# Designing a nanobody against a DMP19 domain protein

The target, a DNA mimic protein DMP19 C-terminal domain-containing protein from Bacteroidota: MKRLDSARKSPSDVFRNEIIAETVVTHLMKTQETLTNEELIDYVYYDIAGKYLNEKINDWSQTKLWYNTVLELSEPVRYTYGIGVLNMQVMNGGFEQYYDNDYGIFAEETLNGLKKIGAELTFELLKSSVEIMKKHKEPKMDLFDFITESKYWENKEIEQVLDRVTEEYWNLEDKENLTELLGNYLRNCEIK

The starting nanobody, numbered sequentially along its chain: QVQLVETGGGLVQPGGSLRLSCTASGFTIGDDWMNWVRQAPGKGLEWLSGISPRSDDTYYADSVKGRFTISRDNAKNTLYLQMNSLQPDDTAVYFCARVLRLGKDLYKVYWGQGTQVTVSS

Predicted starting complex, target first:
């Protein structure tokens, strides 16, 4: 989003859509020791990662800037961001949405986070999605560029794998609790 | 952690003026995108104005441009909306809102409780 001299095609369009979709959210001040795993994750995701990204990024269409800024986050914060956007995107529209909105640029870093917290089932699904992308990218193109610039969605094998891992992801709720794994990991970290 | 408290609403006659305040805690108001939004009785939410986090760039909906002025005072961690030439159609609950962006299509909105503005003779 660029700085504007007048307010004709500005935040109003984006804000209108988001404000309609968002219900009132009240965050009460709590000490770190009293936070639930969900509250701790939300604090790291919104108040640490989100705050930093909003300070540094004024044009989110600049995907390389977005990527590099996320890499500046400390390891626990970076993993929380990566896992957070993965879960939100896949639960809303599957791995197809995750890649279509370019969140797949964080997939390899998110794999590191999933392994660190012990989310083995989620790790294998994300890994499968990364592997099918790598199988079909041109040898000279890096994965970042393949995700952001190619027409990977026209590949039927990619489509079939993304559909399969999406369905498996949606069926993980009873088998692997990301909130508990990530929250427990964060409680043992020094968060900066 | 984040709290927004609006004050300054009330009853005012057509053509009058009112200044709304929004005091923030849990974050620094100058570091984030801040907005004013209203909801008239039986209507949806209407975005009115925003102020950018990196500068004092201000933005206005056409319905209020020229009549409303957004500003902030970083020393008091407070956002303001000066409303002039008020008309009955401006009757609404007014909210300040912090919008935090997490990605290309991911946002979080933090709301205050709102303050009622009633424009009536």
């Amino acid at each position: 989003m660029k700085r504007l001299d007048s307010a004709r095609k500005s935040p109003s369009d984006v804000f209108r859509n988001e404000i309609i979709a968002e219900t009132v959210v009240t965050h009460l001040m709590k000490t770190q020791e009293t936070l639930t795993n969900e509250e701790l994750i939300d604090y790291v995701y919104y108040d640490i990662a989100g705050k930093y990204l909003n300070e540094k990024i004024n044009d989110w269409s600049q995907t390389k800037l977005w990527y590099n800024t996320v890499l500046e986050l400390s390891e626990p914060v970076r993993y929380t961001y990566g896992i957070g956007v993965l879960n939100m995107q896949v639960m809303n529209g599957g791995f197809e949405q995750y890649y279509d909105n370019d969140y797949g640029i964080f997939a390899e870093e998110t794999l590191n986070g999933l392994k660190k917290i012990g989310a083995e089932l989620t790790f294998e699904l994300l890994k499968s999605s990364v592997e099918i992308m790598k199988k079909h990218k041109e040898p000279k193109m890096d994965l970042f560029d393949f995700i952001t610039e190619s027409k990977y969605w026209e590949n039927k094998e990619i489509e079939q794998v993304l559909d399969r891992v999406t369905e498996e992801y949606w069926n993980l709720e009873d088998k692997e609790n990301l909130t508990e794994l990530l929250g427990n990991y964060l409680r043992n970290c020094e968060i900066k | 952690q984040v709290q927004l408290v609006e004050t300054g609403g009330g009853l005012v006659q057509p053509g009058g003026s009112l200044r709304l305040s929004c005091t923030a805690s849990g974050f620094t108001i100058g570091d984030d995108w801040m907005n004013w939004v209203r909801q008239a009785p039986g209507k949806g939410l209407e975005w009115l104005s925003g102020i950018s986090p990196r500068s004092d760039d201000t933005y206005y909906a056409d319905s209020v441009k020229g009549r409303f002025t957004i500003s902030r005072d970083n020393a008091k961690n407070t956002l303001y909306l000066q409303m002039n030439s008020l008309q009955p159609d401006d009757t609404a609950v007014y909210f300040c809102a912090r919008v935090l962006r997490l990605g290309k299509d991911l946002y979080k909105v933090y709301w205050g409780q709102g303050t009622q503005v009633t424009v009536s003779s």

All structures and outcomes here are computed, and none has been confirmed by experiment.

## 1. K108R

How does K108R affect the predicted favourability of binding? It goes up, and this variant becomes the working design.

In the binder's CDR3 loop, K108 packs against target Y46. Arginine keeps that contact, reaches target E22 and V24, and forms a salt bridge with target D42. Its longer reach and broad charged tip probably suit this acidic patch.

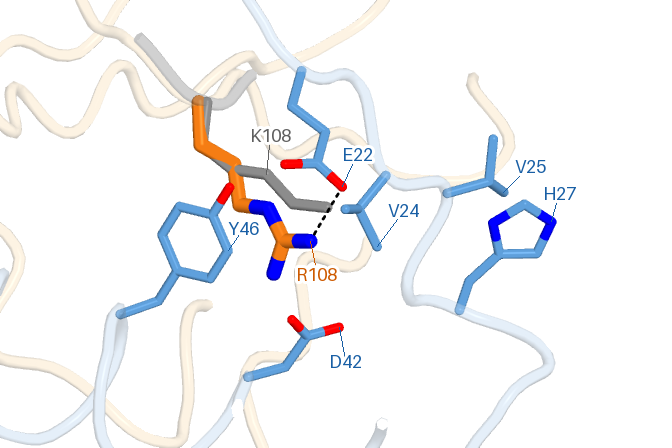
K108R beside target E22, V24, D42 and Y46, with the old side chain gray, the new one orange and target residues blue. Here and below, any dashes link polar atoms that lie close in one sampled model; the text goes by what most predictions agree on, which may be fewer bonds.

## 2. L102V, Y107K, Y110W

Is the L102V, Y107K, Y110W variant predicted to be the better binder? No, it is predicted worse.

Within CDR3, V102 keeps leucine's contacts, but K107 loses tyrosine's packing against target V14 and I19 and its backbone hydrogen bonds. W110 trades target V24 and T26 for Y46, and the binder shifts. Losing Y107 is a plausible cause, though it is not tested alone.

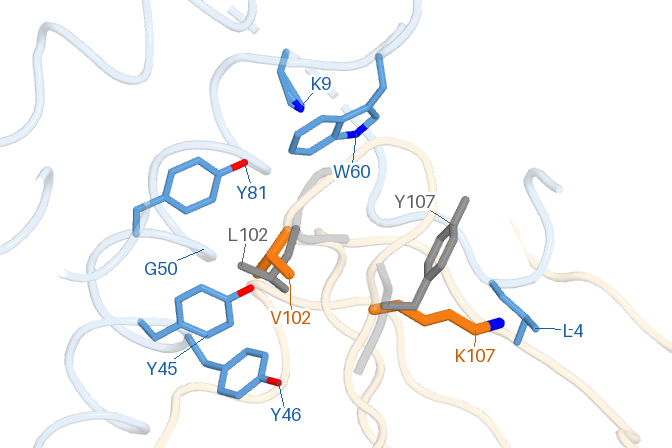
L102V and Y107K near target K9, Y45, Y46 and Y81.

## 3. L100E, R101P, K104P, R108Y

Do L100E, R101P, K104P and R108Y raise predicted binding? They don't; they lower it sharply.

No reliable bound arrangement emerges. In the working design, binder R101 and K104 make backbone hydrogen bonds to target N54 and Y103. Two prolines may distort this stretch of CDR3, while glutamate puts a charge where L100 lies against a target helix.

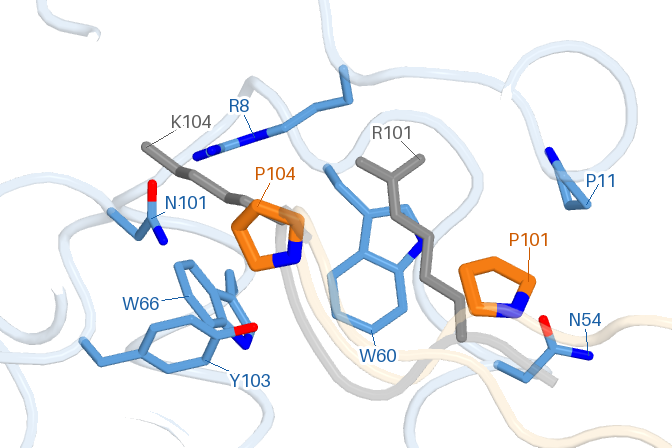
K104P and R101P near target N54, W60, W66 and Y103.

## 4. D31R

What does D31R do to the modelled interaction? It loosens it.

D31, in CDR1, sits near the like-charged target E55, so reversing the charge looks attractive. Yet arginine touches E55 without forming a salt bridge. It gains a backbone hydrogen bond to target N54, while contacts with target T26 disappear elsewhere. These mixed changes do not clearly explain the decline.

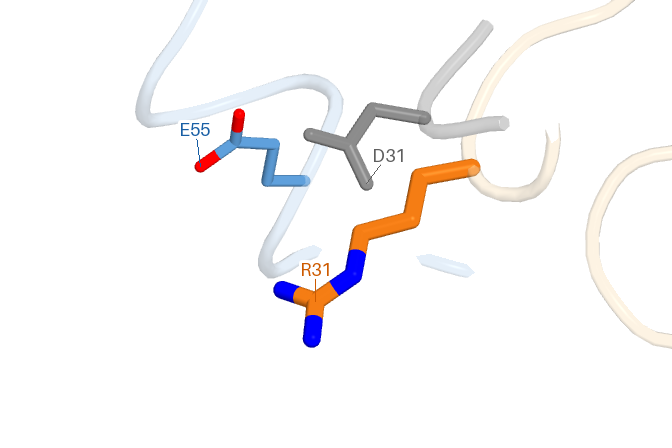
D31R beside target E55.

## 5. P53Q, L102F, K104R

Which way does predicted binding move with P53Q, L102F and K104R? Neither way, so the working design stays.

F102 adds target G50 and M88 to leucine's contacts. R104 keeps the salt bridge to target D102 and adds a hydrogen bond to the backbone of target W60, while Q53 in CDR2 only grazes the surface. Extra contacts need not improve a design.

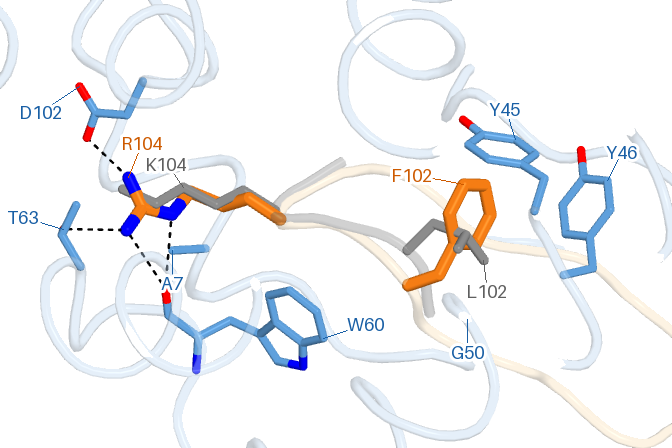
K104R and L102F among target Y45, Y46, G50, W60 and D102.

## 6. R101I

Is binding predicted to be tighter or looser after R101I? Neither, really, and the mutation is not kept.

Isoleucine loses arginine's hydrogen bond to the backbone of target A7, but still rests on target W60 and bonds through its own backbone to target N54. The positive charge appears dispensable.

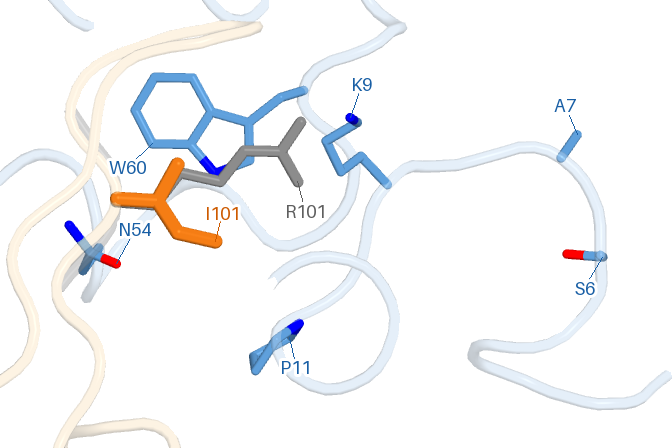
R101I near target A7, N54 and W60.

## 7. R101Y, L102D, G103S

How do R101Y, L102D and G103S affect the computed favourability of binding? It goes down steeply.

The binder cannot be placed with confidence. Aspartate may be costly where L102 meets target Y45 and Y46, and serine may crowd the space around binder G103, but their effects cannot be separated.

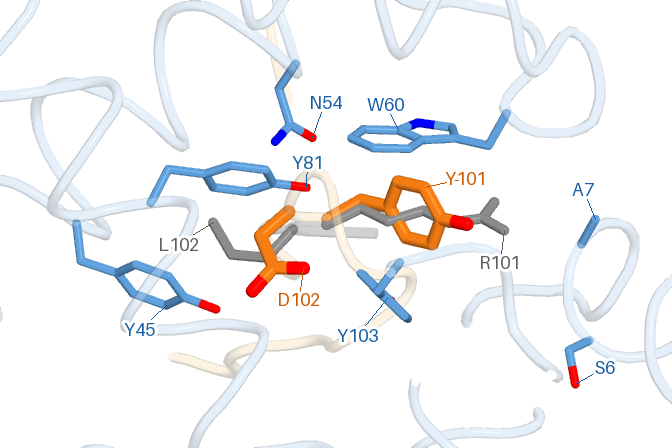
R101Y and L102D, laid onto the earlier design's pose, near target Y45, N54, W60 and Y81.

## 8. D32Q, L100F, R101V

Is the D32Q, L100F, R101V variant predicted to bind better? No, far worse.

There is no dependable complex to inspect. Binder D32 makes little contact beforehand, and position 101 tolerates the valine-like isoleucine, so suspicion falls on L100F. A ring may fit poorly where leucine meets target Y46, G50 and N54.

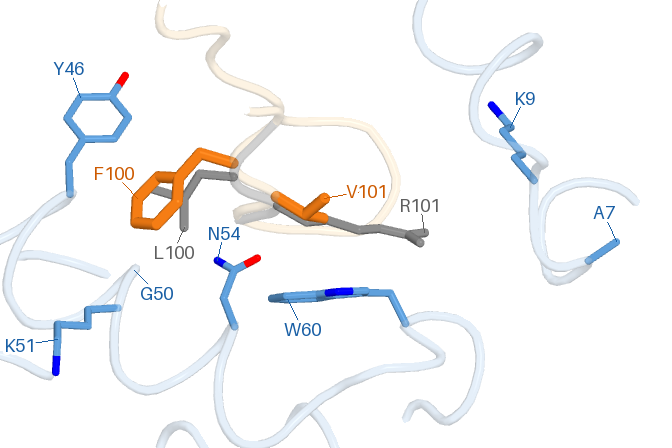
R101V and L100F near target Y46, G50, N54 and W60.

## 9. R54Y, R101Q, K104P, R108Y

Do R54Y, R101Q, K104P and R108Y raise modelled binding? No, they lower it greatly.

Y54 in CDR2 gives up hydrogen bonds to target N54 and N58. P104 loses the bonds to target T63, D102 and Y103, and Y108 loses the salt bridge to target D42. These polar losses probably outweigh the hydrogen bond Q101 gains to target W60.

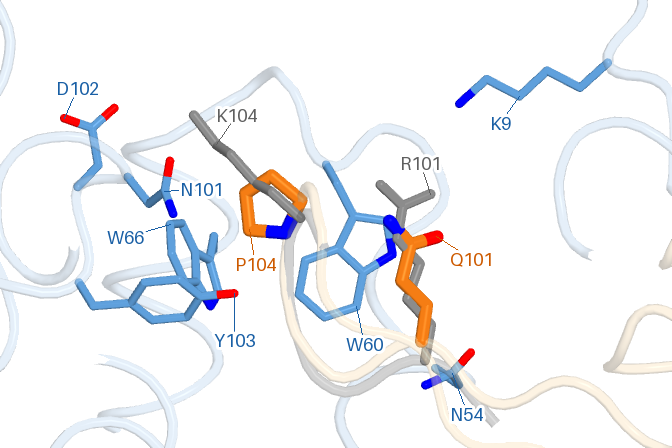
K104P and R101Q near target N54, W60, D102 and Y103.

## 10. A97W, R101L, D105L, Y110H

What do A97W, R101L, D105L and Y110H do to the predicted interaction? They loosen it severely.

The binder's placement becomes uncertain. Leucine cannot reproduce the side-chain hydrogen bonds from binder D105 to target Q89, N101 and Y103, and tryptophan may be too large where A97 meets target F15. Either could contribute.

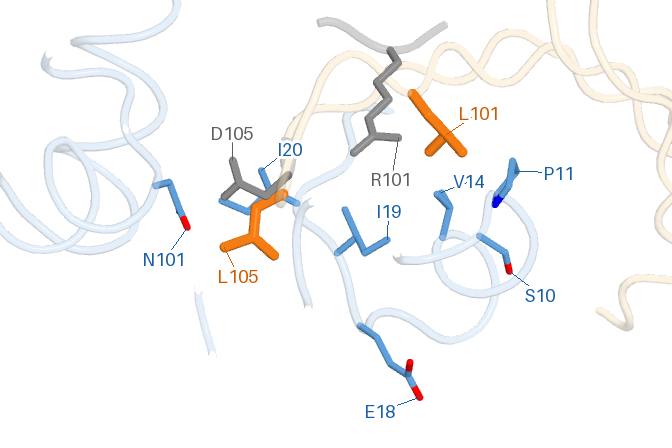
R101L and D105L, laid onto the earlier design's pose, near target P11, V14, I20 and N101.

## 11. D32Y, S52L, R101Q

In which direction do D32Y, S52L and R101Q move predicted binding? Upward, and all three join K108R in the working design.

Q101 exchanges the hydrogen bond to target A7 for one to target W60. Y32 only brushes target K51 and N54, and L52 makes no lasting contact. The binder shifts, bringing its W33, L45 and W47 against target V14, I20 and P11, respectively. This reseating may explain the gain, but no single mutation can take the credit.

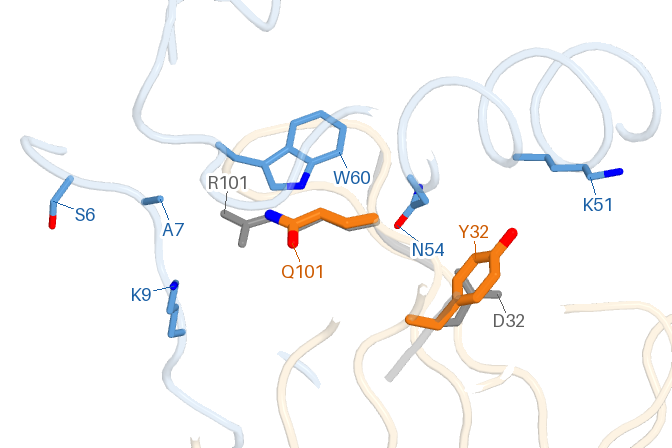
R101Q and D32Y near target A7, K51, N54 and W60.

## 12. K104R

Should we expect tighter or looser binding after K104R? Neither is predicted, so lysine stays.

Both side chains hydrogen-bond to target T63, lie against target W66 and pair with target D102. Arginine's added bond to the backbone of target W60 brings no clear benefit, suggesting that either positive residue serves.

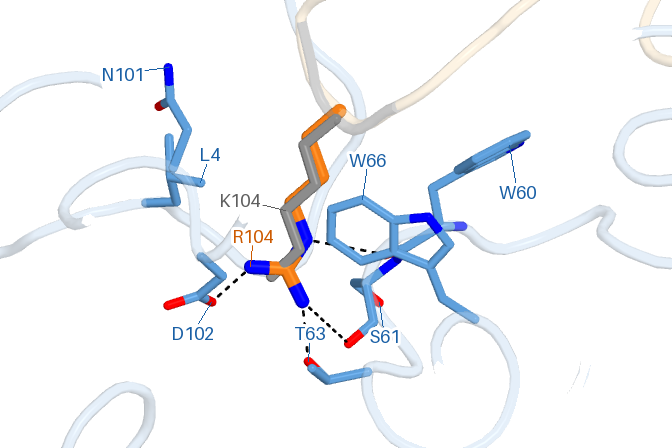
K104R among target W60, T63, W66 and D102.

## 13. W33L, L100V, G103I

How does the predicted favourability of binding respond to W33L, L100V and G103I? It falls a long way.

No trustworthy pose is found. Smaller side chains may weaken the packing of binder W33 against target P11 and V14, and of binder L100 against its helix. Isoleucine also adds bulk where glycine lies close to target W60, W66, Y81 and Y103.

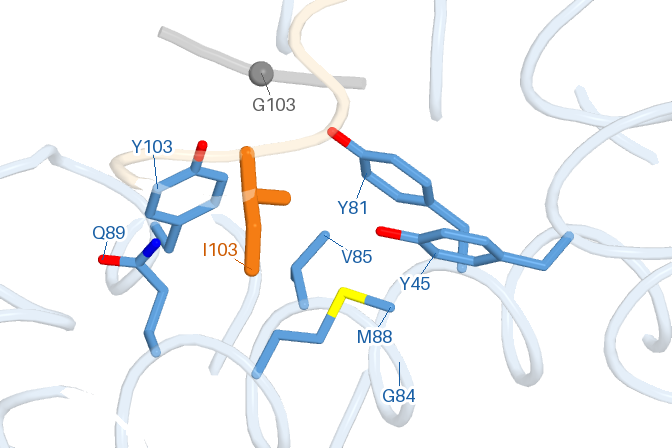
G103I, laid onto the earlier design's pose, near target Y81, V85, M88 and Y103.

## 14. W33M, L100F, L102F

Is the W33M, L100F, L102F variant predicted to be the stronger binder? No, it is predicted much weaker.

All three positions keep their partners, and F102 gains some, although contacts with target E18 and I20 are lost elsewhere. That hardly explains so large a drop. Since L102F is tolerated in variant 5, W33M and L100F are the likelier causes.

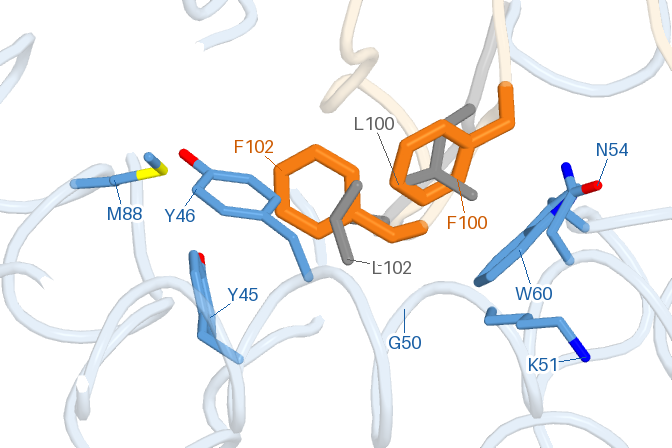
L102F and L100F against target Y45, Y46, G50, N54 and M88.

## 15. Y32F, R54A, L102D, R108S

Do Y32F, R54A, L102D and R108S raise computed binding? They don't; it drops substantially.

A54 loses arginine's contacts with target N54 and E55. D102 hydrogen-bonds to target Y45 but leaves target Y46, which S108 still touches, and F32 meets target K51. The binder shifts and gains salt bridges elsewhere, apparently without making up for its losses.

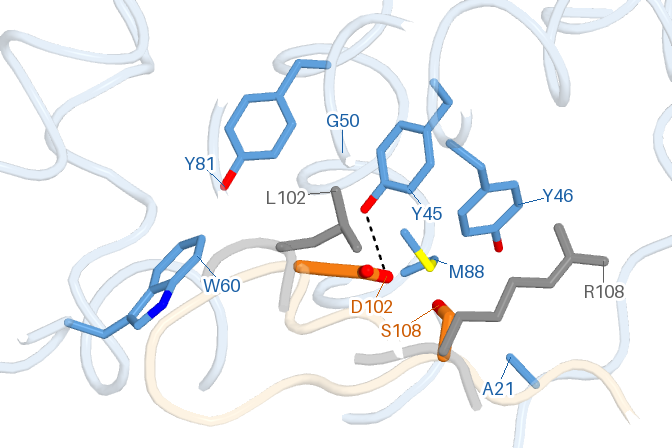
L102D and R108S near target Y45, Y46 and Y81.

## 16. V109I

What does V109I do to the modelled interaction? Nothing notable, and valine is retained.

Either residue at this CDR3 position rests against target F15 and E18. The extra carbon finds no new partner.

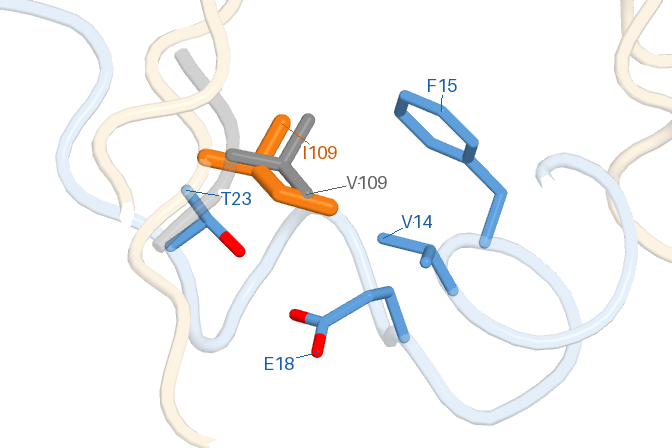
V109I beside target F15 and E18.

## 17. Y32D, R54G, R108Y

Which way does predicted binding go with Y32D, R54G and R108Y? Steeply downward.

Binder positions 32 and 54 lose touch with the target, while Y108 lies against target V24 and Y46. Binder L100 also parts from target Y46, and D105 from target Q89, suggesting that the disturbance spreads through CDR3.

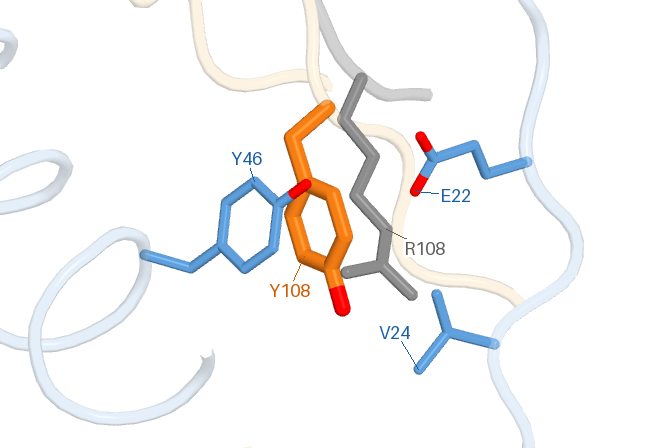
R108Y near target E22, V24 and Y46.

## 18. P53Q, Y59L, L102F, K104R

Is predicted binding tighter or looser after P53Q, Y59L, L102F and K104R? Tighter, and all four are kept.

F102 again reaches target G50 and M88, and R104 bonds to the backbone of target W60, despite approaching the positive target R3. Q53 and L59 make only glancing contacts. Three of these mutations are neutral together in variant 5, so the difference may come from Y59L, the mutations adopted in variant 11, or both.

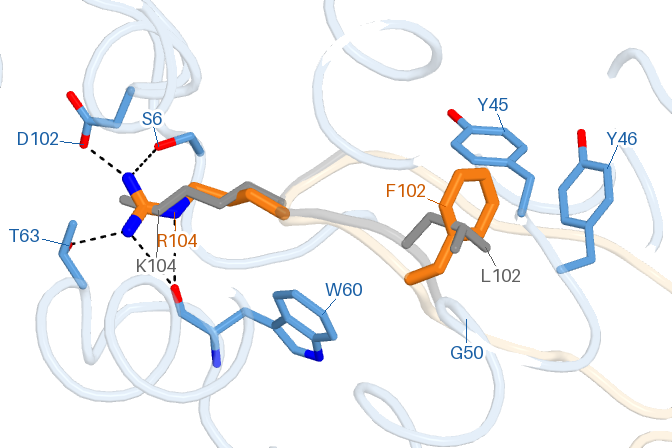
K104R and L102F among target Y45, Y46, G50, W60 and D102.

## What this target wants from a binder

The best design, predicted to bind far better than the start, carries D32Y, S52L, P53Q, Y59L, R101Q, L102F, K104R and K108R: QVQLVETGGGLVQPGGSLRLSCTASGFTIGDYWMNWVRQAPGKGLEWLSGILQRSDDTLYADSVKGRFTISRDNAKNTLYLQMNSLQPDDTAVYFCARVLQFGRDLYRVYWGQGTQVTVSS

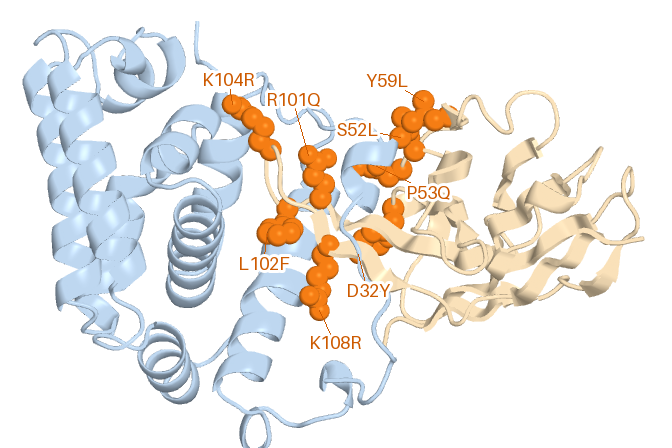
The final complex, with the target pale blue, the binder pale orange and side chains that differ from the start as orange spheres.

The predictions favour an interface carried largely by CDR3. Its hydrophobic part has leucine at 100 against target Y46, G50 and N54, leucine or phenylalanine at 102 against target Y45 and Y46, and L106 against target V85 and M88. Its polar part has a positive residue at 104 for target D102 and aspartate at 105 for target Q89, N101 and Y103. Position 101 needs no charge, and arginine at 108 is the only gain shown by a lone mutation, although its salt bridge is absent from the final complex.

Outside CDR3, the favoured designs keep binder W33 against target P11 and V14, and binder R54 bonded to target N54. Framework residues V37, L45, W47 and W111 cover the patch around target F15 and I20.

The predictions disfavour D31R and variants with proline at 101 or 104, aspartate at 102, a larger residue at 103, or replacements for binder W33, R54, L100, D105, Y107 or R108. Apart from D31R, these warnings rest on combined mutations, so each is tentative.